# Two Helices Against the Exodeoxyribonuclease 7 Small Subunit: A Worked Example in Binder Design

The target is the bacterial exodeoxyribonuclease 7 small subunit, the smaller partner in an enzyme that degrades single-stranded DNA. The chain used here may be one domain of it.

Target sequence: MTKPAKPNDLTFETSLGKLESIVKKLESGELTLEDSVKAFEEGVELAQFCSKKLEEAEKKVEILISKNGTLTKETFTA

The site lies almost entirely on target helices, with one loop residue, L31. It is largely greasy: F12, L16, L19, V23, L26, L33, V37, F40 and L54 offer hydrophobic surface. Acidic residues sit among them, notably E13, E20, E27 and E58.

The binder is an 80-residue minibinder.

Starting sequence: ESLIEEIIELAEELAEKFEELRELFEELKETEDEEEEERIEEEIRAVLIKILRILIKLFRLQEELLKEIAEGGGGEEASQ

Predicted starting complex, target first:
Amino acid sequence: MTKPAKPNDLTFETSLGKLESIVKKLESGELTLEDSVKAFEEGVELAQFCSKKLEEAEKKVEILISKNGTLTKETFTA
Amino acid sequence: ESLIEEIIELAEELAEKFEELRELFEELKETEDEEEEERIEEEIRAVLIKILRILIKLFRLQEELLKEIAEGGGGEEASQ
């Protein structure tokens, strides 16, 4: 799947890269508090994308475990 | 095991930083001194930075853990 439902070129890695860029912007010390909070909120949105990608990966791992013919108790809830 | 322990420690630190952030915003609301407001604002920015850095490290560790599980605990991502 090369094209998710959203128009984006975001992958887990590119989202992390954007998070790192936001951190560097905050560390520059040039932002007011208001702008720092806005940048942080953008960072939280990127974190939500990262969490979603990890959740998708967890589901794929669960499918692989089930396909091997055993029902394991290793399901992740968080 | 060490990955899981590190993830747990980071998650605990993350929770502590979010509480610290909440307390700083409450302190900012109660502060009437402009010099104290600037100090508190600087602390808030530092905590925002720390939270995002913890999140980045946490996501990288979780990705590594899932790769180990998916690949049987030792595979490389060989593109073949």

Its second helix supplies most of the interface. Binder L48 and L52 meet target F40, I56 meets L19 and E20, and F59 fills a pocket lined by F12, L16, A47, C50, S51 and L54. Binder R53 forms a salt bridge with target E27, and R60 does so with E13 and E20. Binder E63, by contrast, sits near target E13, which has the same charge. From the first helix, binder F18 covers F40.

Every structure and every outcome below is computed, however plausible it looks; none has been measured. Each trial is compared with the parent, the best design so far.

## Trial 1: F18L, F25D, R45E, I49V

Two edits fall on binder helix 1 (F18L, F25D) and two on helix 2 (R45E, I49V). Together they leave predicted binding far below the parent's, so the starting design remains the parent. Binder F18 rests on target F40, and L18 loses that contact; F25 lies at the edge of V37, and D25 makes no steady contact. E45 still touches S36, and V49 still covers L26 and E27. The likeliest weakness is on helix 1, where a charged aspartate is a poor match for greasy V37.

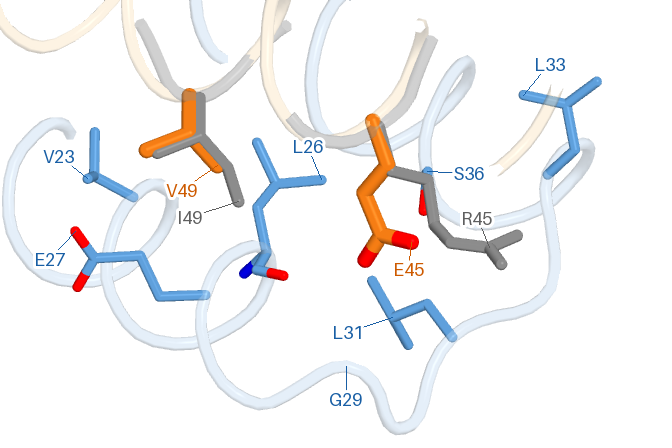
Binder edits R45E and I49V near target L26, L33 and S36, with old side chains in gray, new ones in orange and target residues in blue. Throughout, dashed lines are the polar contacts of just the one model drawn; the text follows the consensus of the predictions, so the two can differ.

## Trial 2: L28Y, I49V, Q62N, L66Y

I49V returns, joined by L28Y on helix 1 and by Q62N and L66Y further along helix 2. Predicted affinity decreases greatly, and the parent stands. In the parent, L28 only grazes target L33, I49 covers L26 and E27, Q62 touches L54, and L66 lies on A57 and E58. The variant has no reliably modelled position on the target, so its contacts cannot be read, and nothing shows which edit does the damage.

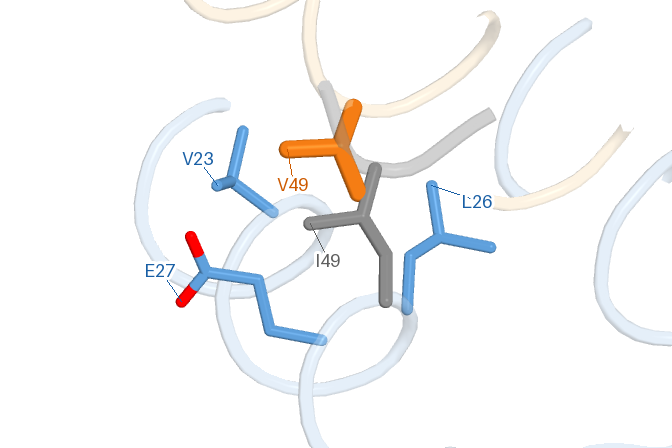
Binder edit I49V near target V23, L26 and E27.

## Trial 3: L48M, L66I

Both edits exchange one hydrophobic side chain for another on helix 2. Predicted binding is improved, and L48M and L66I are carried forward into a new parent. M48 keeps all of L48's contacts, with target S36, V37 and F40. I66 holds A57 and E58 and adds L54, while the unedited F59 gains L19. The extra hydrophobic contact may account for the gain, though the two edits are not separated.

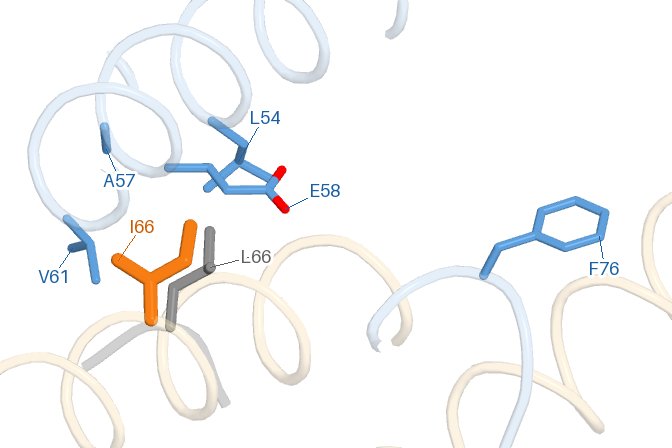
Binder edit L66I near target L54, A57 and E58.

## Trial 4: M48E, I56V, R60W, E63D

All four edits lie on helix 2, and two of them, M48E and R60W, change the charge. Computed binding goes down steeply; the parent is kept. M48 had covered S36, V37 and F40, I56 had covered L16, L19 and E20, R60 had bridged E13 and E20, and E63 had touched F12. The prediction no longer places the binder with confidence, so the new contacts are unknown. A charged glutamate facing V37 and F40 is one probable cause.

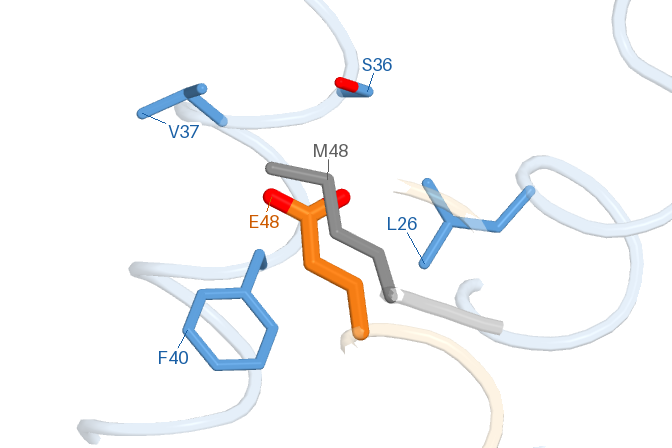
Binder edit M48E near target L26, S36, V37 and F40.

## Trial 5: F18Y, E41K, R45I, I66V

Here F18Y changes helix 1, while E41K, R45I and I66V change helix 2. Predicted binding is reduced, and the parent does not change. K41 still lies on target L33 and I45 on S36. Y18, however, only grazes F40 and V44, and V66 keeps E58 but loses L54 and A57. The binder also shifts on the target. Valine is smaller than isoleucine, which may explain the thinner contact at position 66.

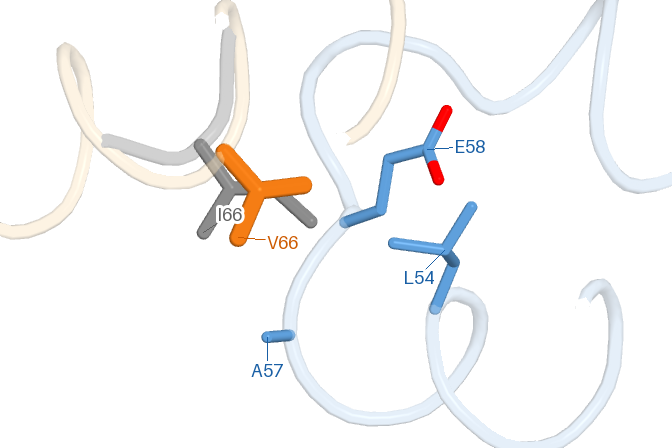
Binder edit I66V near target L54, A57 and E58, with the old binder laid onto the new pose.

## Trial 6: L28A, R45K, R53Y, R60I

L28A shortens a helix 1 side chain; R45K, R53Y and R60I replace three arginines on helix 2. Predicted affinity falls a long way, leaving the parent in place. A28 has no steady contact. K45 trades S36 for L33 and a hydrogen bond to the backbone of L31. Y53 touches V23 and hydrogen-bonds to E27, but the salt bridge there is gone, and I60 keeps L16 while losing its bridges to E13 and E20. The binder shifts, and F59 loses S51 and L54. Losing positive charge opposite acidic residues probably hurts.

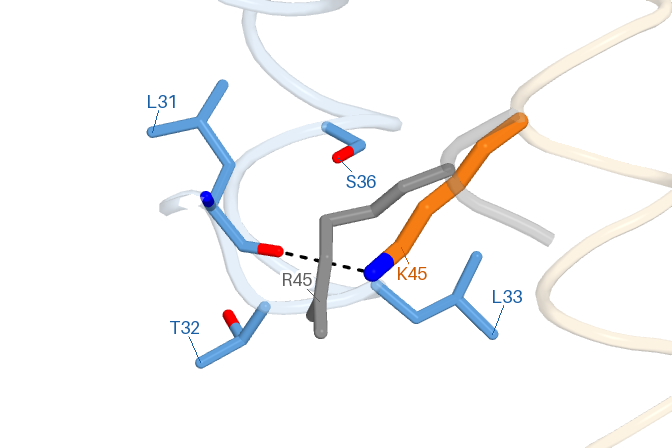
Binder edit R45K near target L31, L33 and S36.

## Trial 7: L52P, R53E, I56L, F59V

Four neighboring positions on helix 2 change: L52P, R53E, I56L and F59V. The result is a large drop in predicted binding, and the parent survives. These residues form the middle of the interface: L52 on V23, F40 and G43, R53 bridged to E27, I56 on L16, L19 and E20, and F59 in its pocket. The variant's placement cannot be trusted, so no new contacts can be given. Proline disrupts helices, which makes L52P a strong suspect.

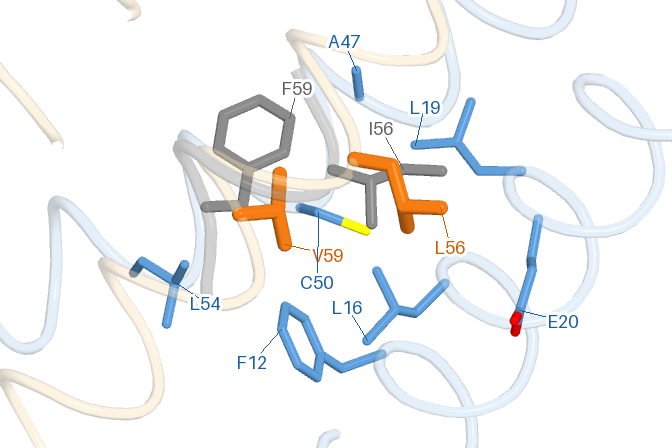
Binder edits I56L and F59V near target L16, L19, A47 and C50.

## Trial 8: F59L, I69V

Both helix 2 edits, F59L and I69V, keep a hydrophobic side chain but make it smaller. Predicted binding is essentially unchanged, and the parent stays as it is. L59 retains F12, L16, A47, C50 and S51 while giving up L19 and L54. V69 loses V61 and merely grazes I65. The unedited E63 picks up L54. Leucine, still greasy, seems to fill enough of the pocket.

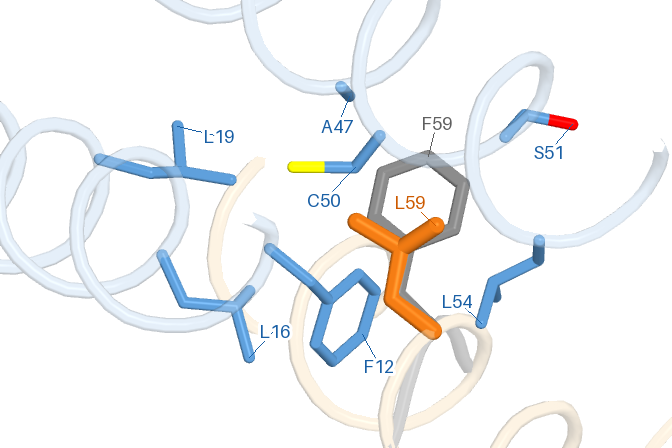
Binder edit F59L near target F12, L16, A47, C50 and L54, with the old binder laid onto the new pose.

## Trial 9: I8W, M48W, F59I, I66V

I8W places a large aromatic on helix 1; M48W, F59I and I66V alter helix 2. Computed binding goes down, so the parent holds. W8 only grazes target K67. W48 keeps S36, V37 and F40 and adds L33, but I59 loses L19, S51 and L54, and V66 is again left with E58 alone. The binder shifts, and the unedited F25 and R45 lose V37 and S36. The bulk of tryptophan may force that movement, though the other edits could contribute.

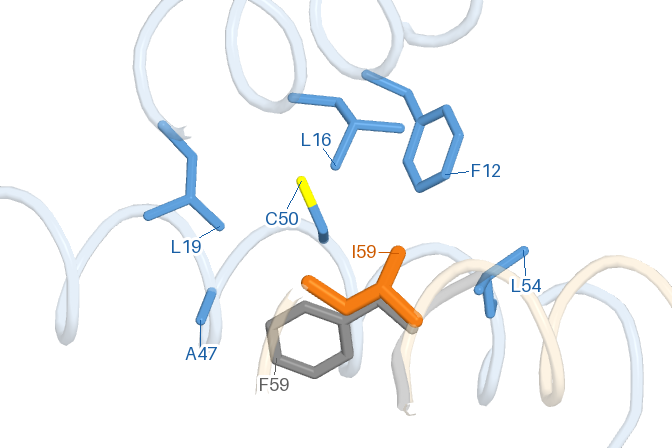
Binder edit F59I near target F12, L16, A47 and C50, with the old binder laid onto the new pose.

## Trial 10: K50A, G72N

K50A and G72N both fall on helix 2, at positions with no steady contact with the target. Predicted affinity stays about level, and the parent is retained. Neither A50 nor N72 makes a steady contact either. With nothing gained or lost at the interface, the flat result is what one would expect.

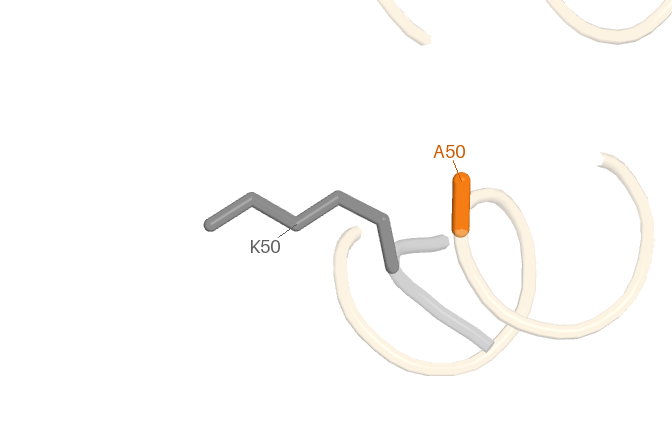
Binder edit K50A, with no target residue close enough to be drawn.

## Trial 11: M48A, E63N

M48A trims a long side chain on helix 2, and E63N removes a negative charge further along it. Predicted binding is reduced, and the parent remains. A48 keeps F40 but loses S36 and V37, and the unedited R45 also loses S36. N63 holds F12, adds L54 and no longer sets a like charge beside target E13. Since position 63 looks no poorer in contacts, the short alanine is the likelier cause.

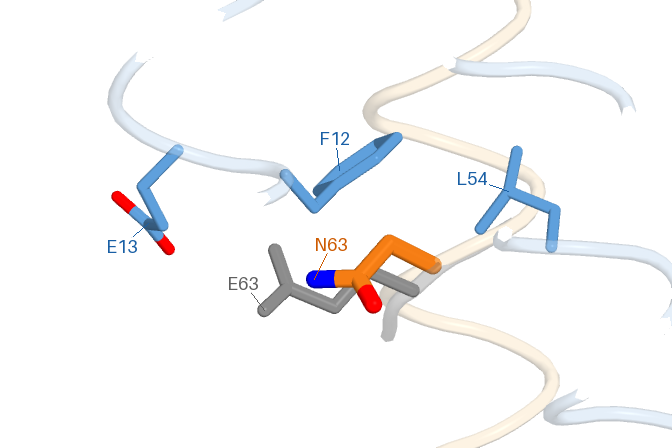
Binder edit E63N near target F12, E13 and L54.

## Trial 12: I4V, I44Y, I51N, R60F

I4V lies on helix 1, away from the target; I44Y, I51N and R60F lie on helix 2. Predicted binding collapses relative to the parent, which is kept. Before the edits, I44 grazes L33, I51 covers F40, and R60 touches L16 and bridges E13 and E20. Afterwards the model offers no dependable arrangement to inspect. Phenylalanine cannot replace arginine's charge beside two glutamates, a probable part of the loss.

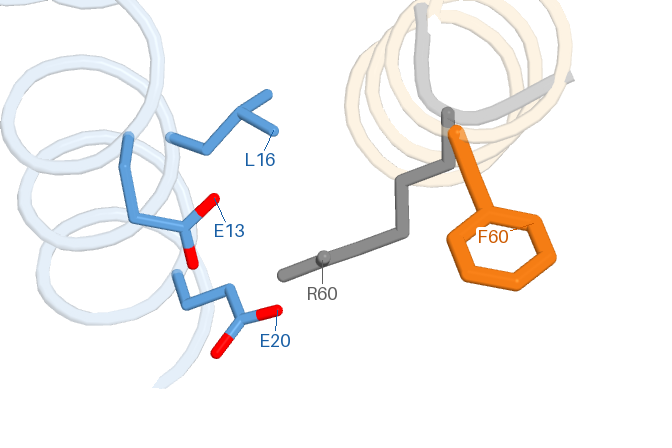
Binder edit R60F near target E13, L16 and E20, with the variant laid onto the earlier design's pose.

## Trial 13: I49A, F59Y

On helix 2, I49A shrinks a hydrophobic side chain and F59Y adds a hydroxyl to an aromatic one. Computed binding goes down, and the parent is unchanged. A49 still reaches L26 and E27. Y59 keeps F12, A47, C50, S51 and L54 and hydrogen-bonds to the backbone of A47, but loses L16 and L19. The added polarity may suit this greasy pocket poorly, though I49A could share the blame.

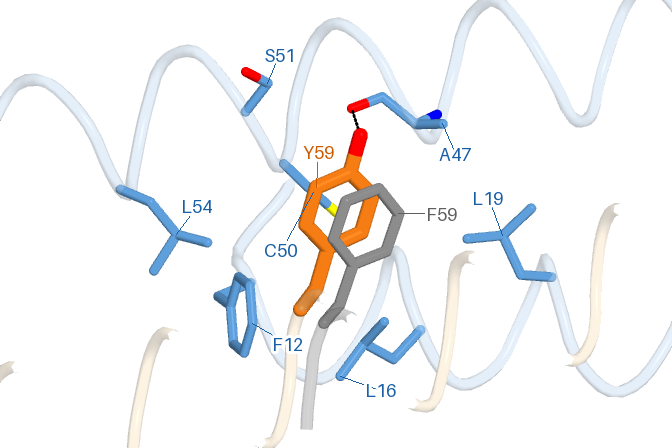
Binder edit F59Y near target F12, L16, L19, A47 and L54.

## Trial 14: L21F, L28M, M48V, F59H

L21F and L28M enlarge or lengthen helix 1 side chains, while M48V and F59H alter helix 2. Predicted affinity drops severely; the parent stays. F21 still covers F40, and M28 now sits firmly on L33. V48 loses S36 and V37 but gains L26. H59 forms hydrogen bonds with S51 and the backbone of A47, yet loses L19. Binder F25 and R45 also lose their contacts. A polar histidine in a mainly hydrophobic pocket is a plausible cause.

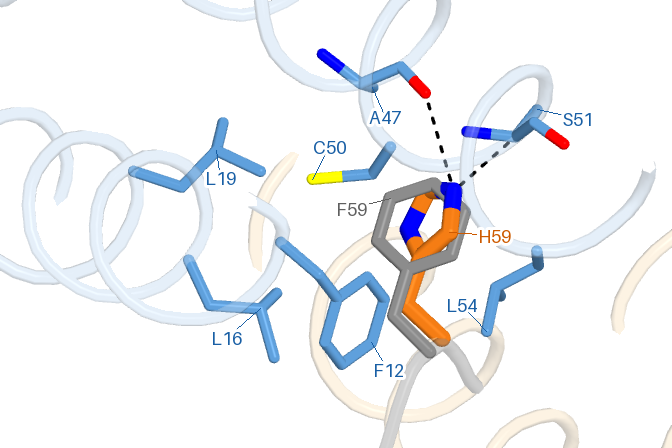
Binder edit F59H near target F12, L16, A47, C50 and S51.

## Trial 15: R45I, F59L, E63K, E71A

All four edits are on helix 2, and two of them, R45I and E63K, change the charge near the target. Predicted binding is improved, so R45I, F59L, E63K and E71A are carried forward into a new parent. I45 stays on S36. L59 keeps L16, A47, C50 and S51 but gives up F12, L19 and L54. K63 holds F12, adds L54 and forms a salt bridge with target E13, while I66 loses A57. A71, like E71, has no steady contact. Replacing a like charge with an opposite one is the clearest likely benefit, though the edits are not tested apart.

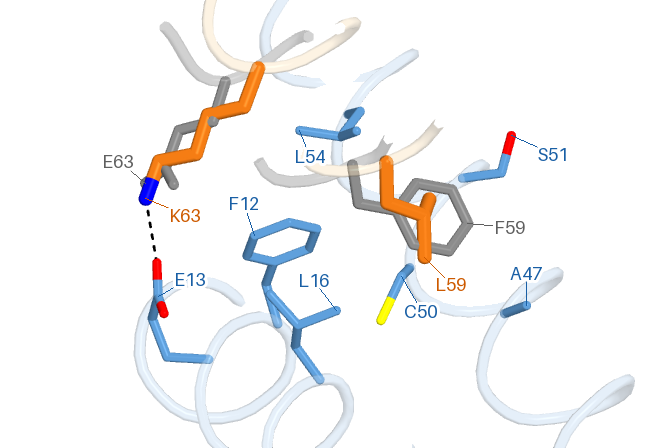
Binder edits F59L and E63K near target F12, E13, L16, A47 and L54.

## Trial 16: L21I, I44Q, R53Y, L55A

L21I sits on helix 1, and I44Q, R53Y and L55A are spread along helix 2. Predicted binding is far weaker, and the parent is retained. I21 loses F40, Q44 only grazes L33, and A55 only grazes A47. Y53 loses its salt bridge with E27 and most of its hold on V23. The unedited I45 gains L33. With four contacts thinned at once, the loss is probably shared.

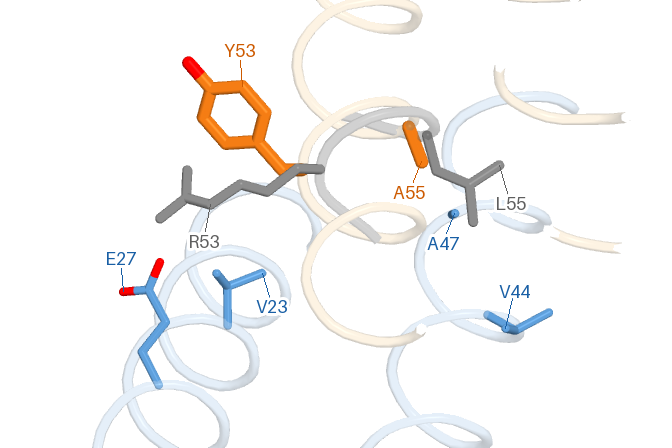
Binder edits R53Y and L55A near target V23, E27, V44 and A47.

## Trial 17: E13Q, E41K

The binder's own E13, on helix 1, becomes glutamine, and E41K reverses a charge on helix 2. Predicted binding is about the same, so neither edit is carried forward. Neither E13 nor Q13 has a steady target contact, and K41 lies on L33 just as E41 does. Against an uncharged leucine, the sign of the charge appears to matter little.

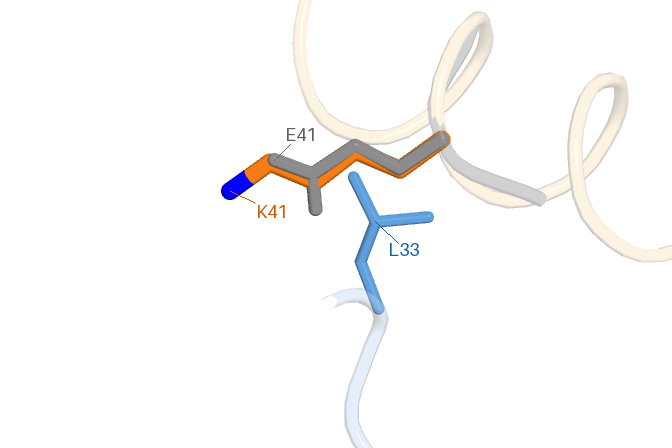
Binder edit E41K near target L33, with the old binder laid onto the new pose.

## The best design

The parent from trial 15 is the overall best, with predicted binding better than the starting design's. It carries L48M, L66I, R45I, F59L, E63K and E71A.

Final sequence: ESLIEEIIELAEELAEKFEELRELFEELKETEDEEEEERIEEEIIAVMIKILRILIKLLRLQKELIKEIAAGGGGEEASQ

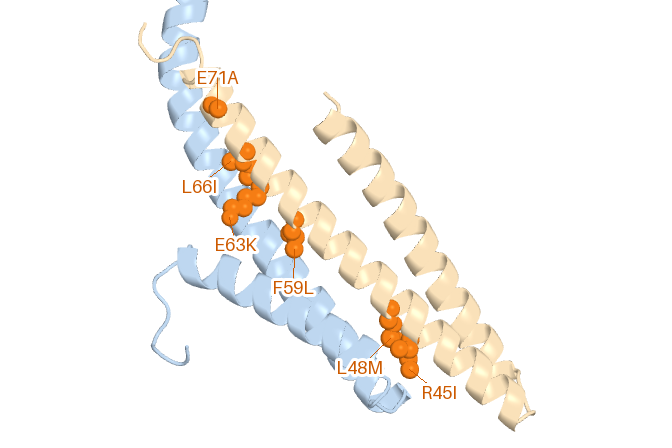
The whole final complex, with the target in pale blue, the binder in pale orange and the side chains that differ from the start as orange spheres.

## What this target wants from a binder

The predictions favor a second helix that is greasy along its center and positively charged where it meets target glutamates. Most edits were tried in groups, so these lessons are tendencies.

At position 48, a long, flexible hydrophobic side chain fits S36, V37 and F40. Methionine is in the best design, while glutamate, tryptophan, alanine and valine all appear in weaker ones. At 59, the pocket around L16, A47 and C50 accepts phenylalanine or leucine; valine, isoleucine, tyrosine and histidine occur only in losing combinations. Even new hydrogen bonds there accompany losses. At 66, isoleucine is favored over valine, which twice keeps only E58. Leucine at 52 covers V23, F40 and G43, and proline is best avoided there.

Charge matters at the acidic residues. Arginine at 53 and 60 pairs with E27 and E20, and every replacement tried at either position belongs to a much weaker design. Lysine at 63 pairs with E13, where the original glutamate had the wrong sign.

On the first helix, F18, L21 and F25 supply hydrophobic cover for F40 and V37, and a charge at 25 is a poor prospect. Position 45 can hold isoleucine, but the evidence is mixed, as it appears in both a better and a worse design. Position 49 is also unsettled: valine and alanine keep its contacts, yet appear only in losing groups. Positions 13, 50 and 72 lie off the interface and seem free to vary, and 41 seems to tolerate either charge.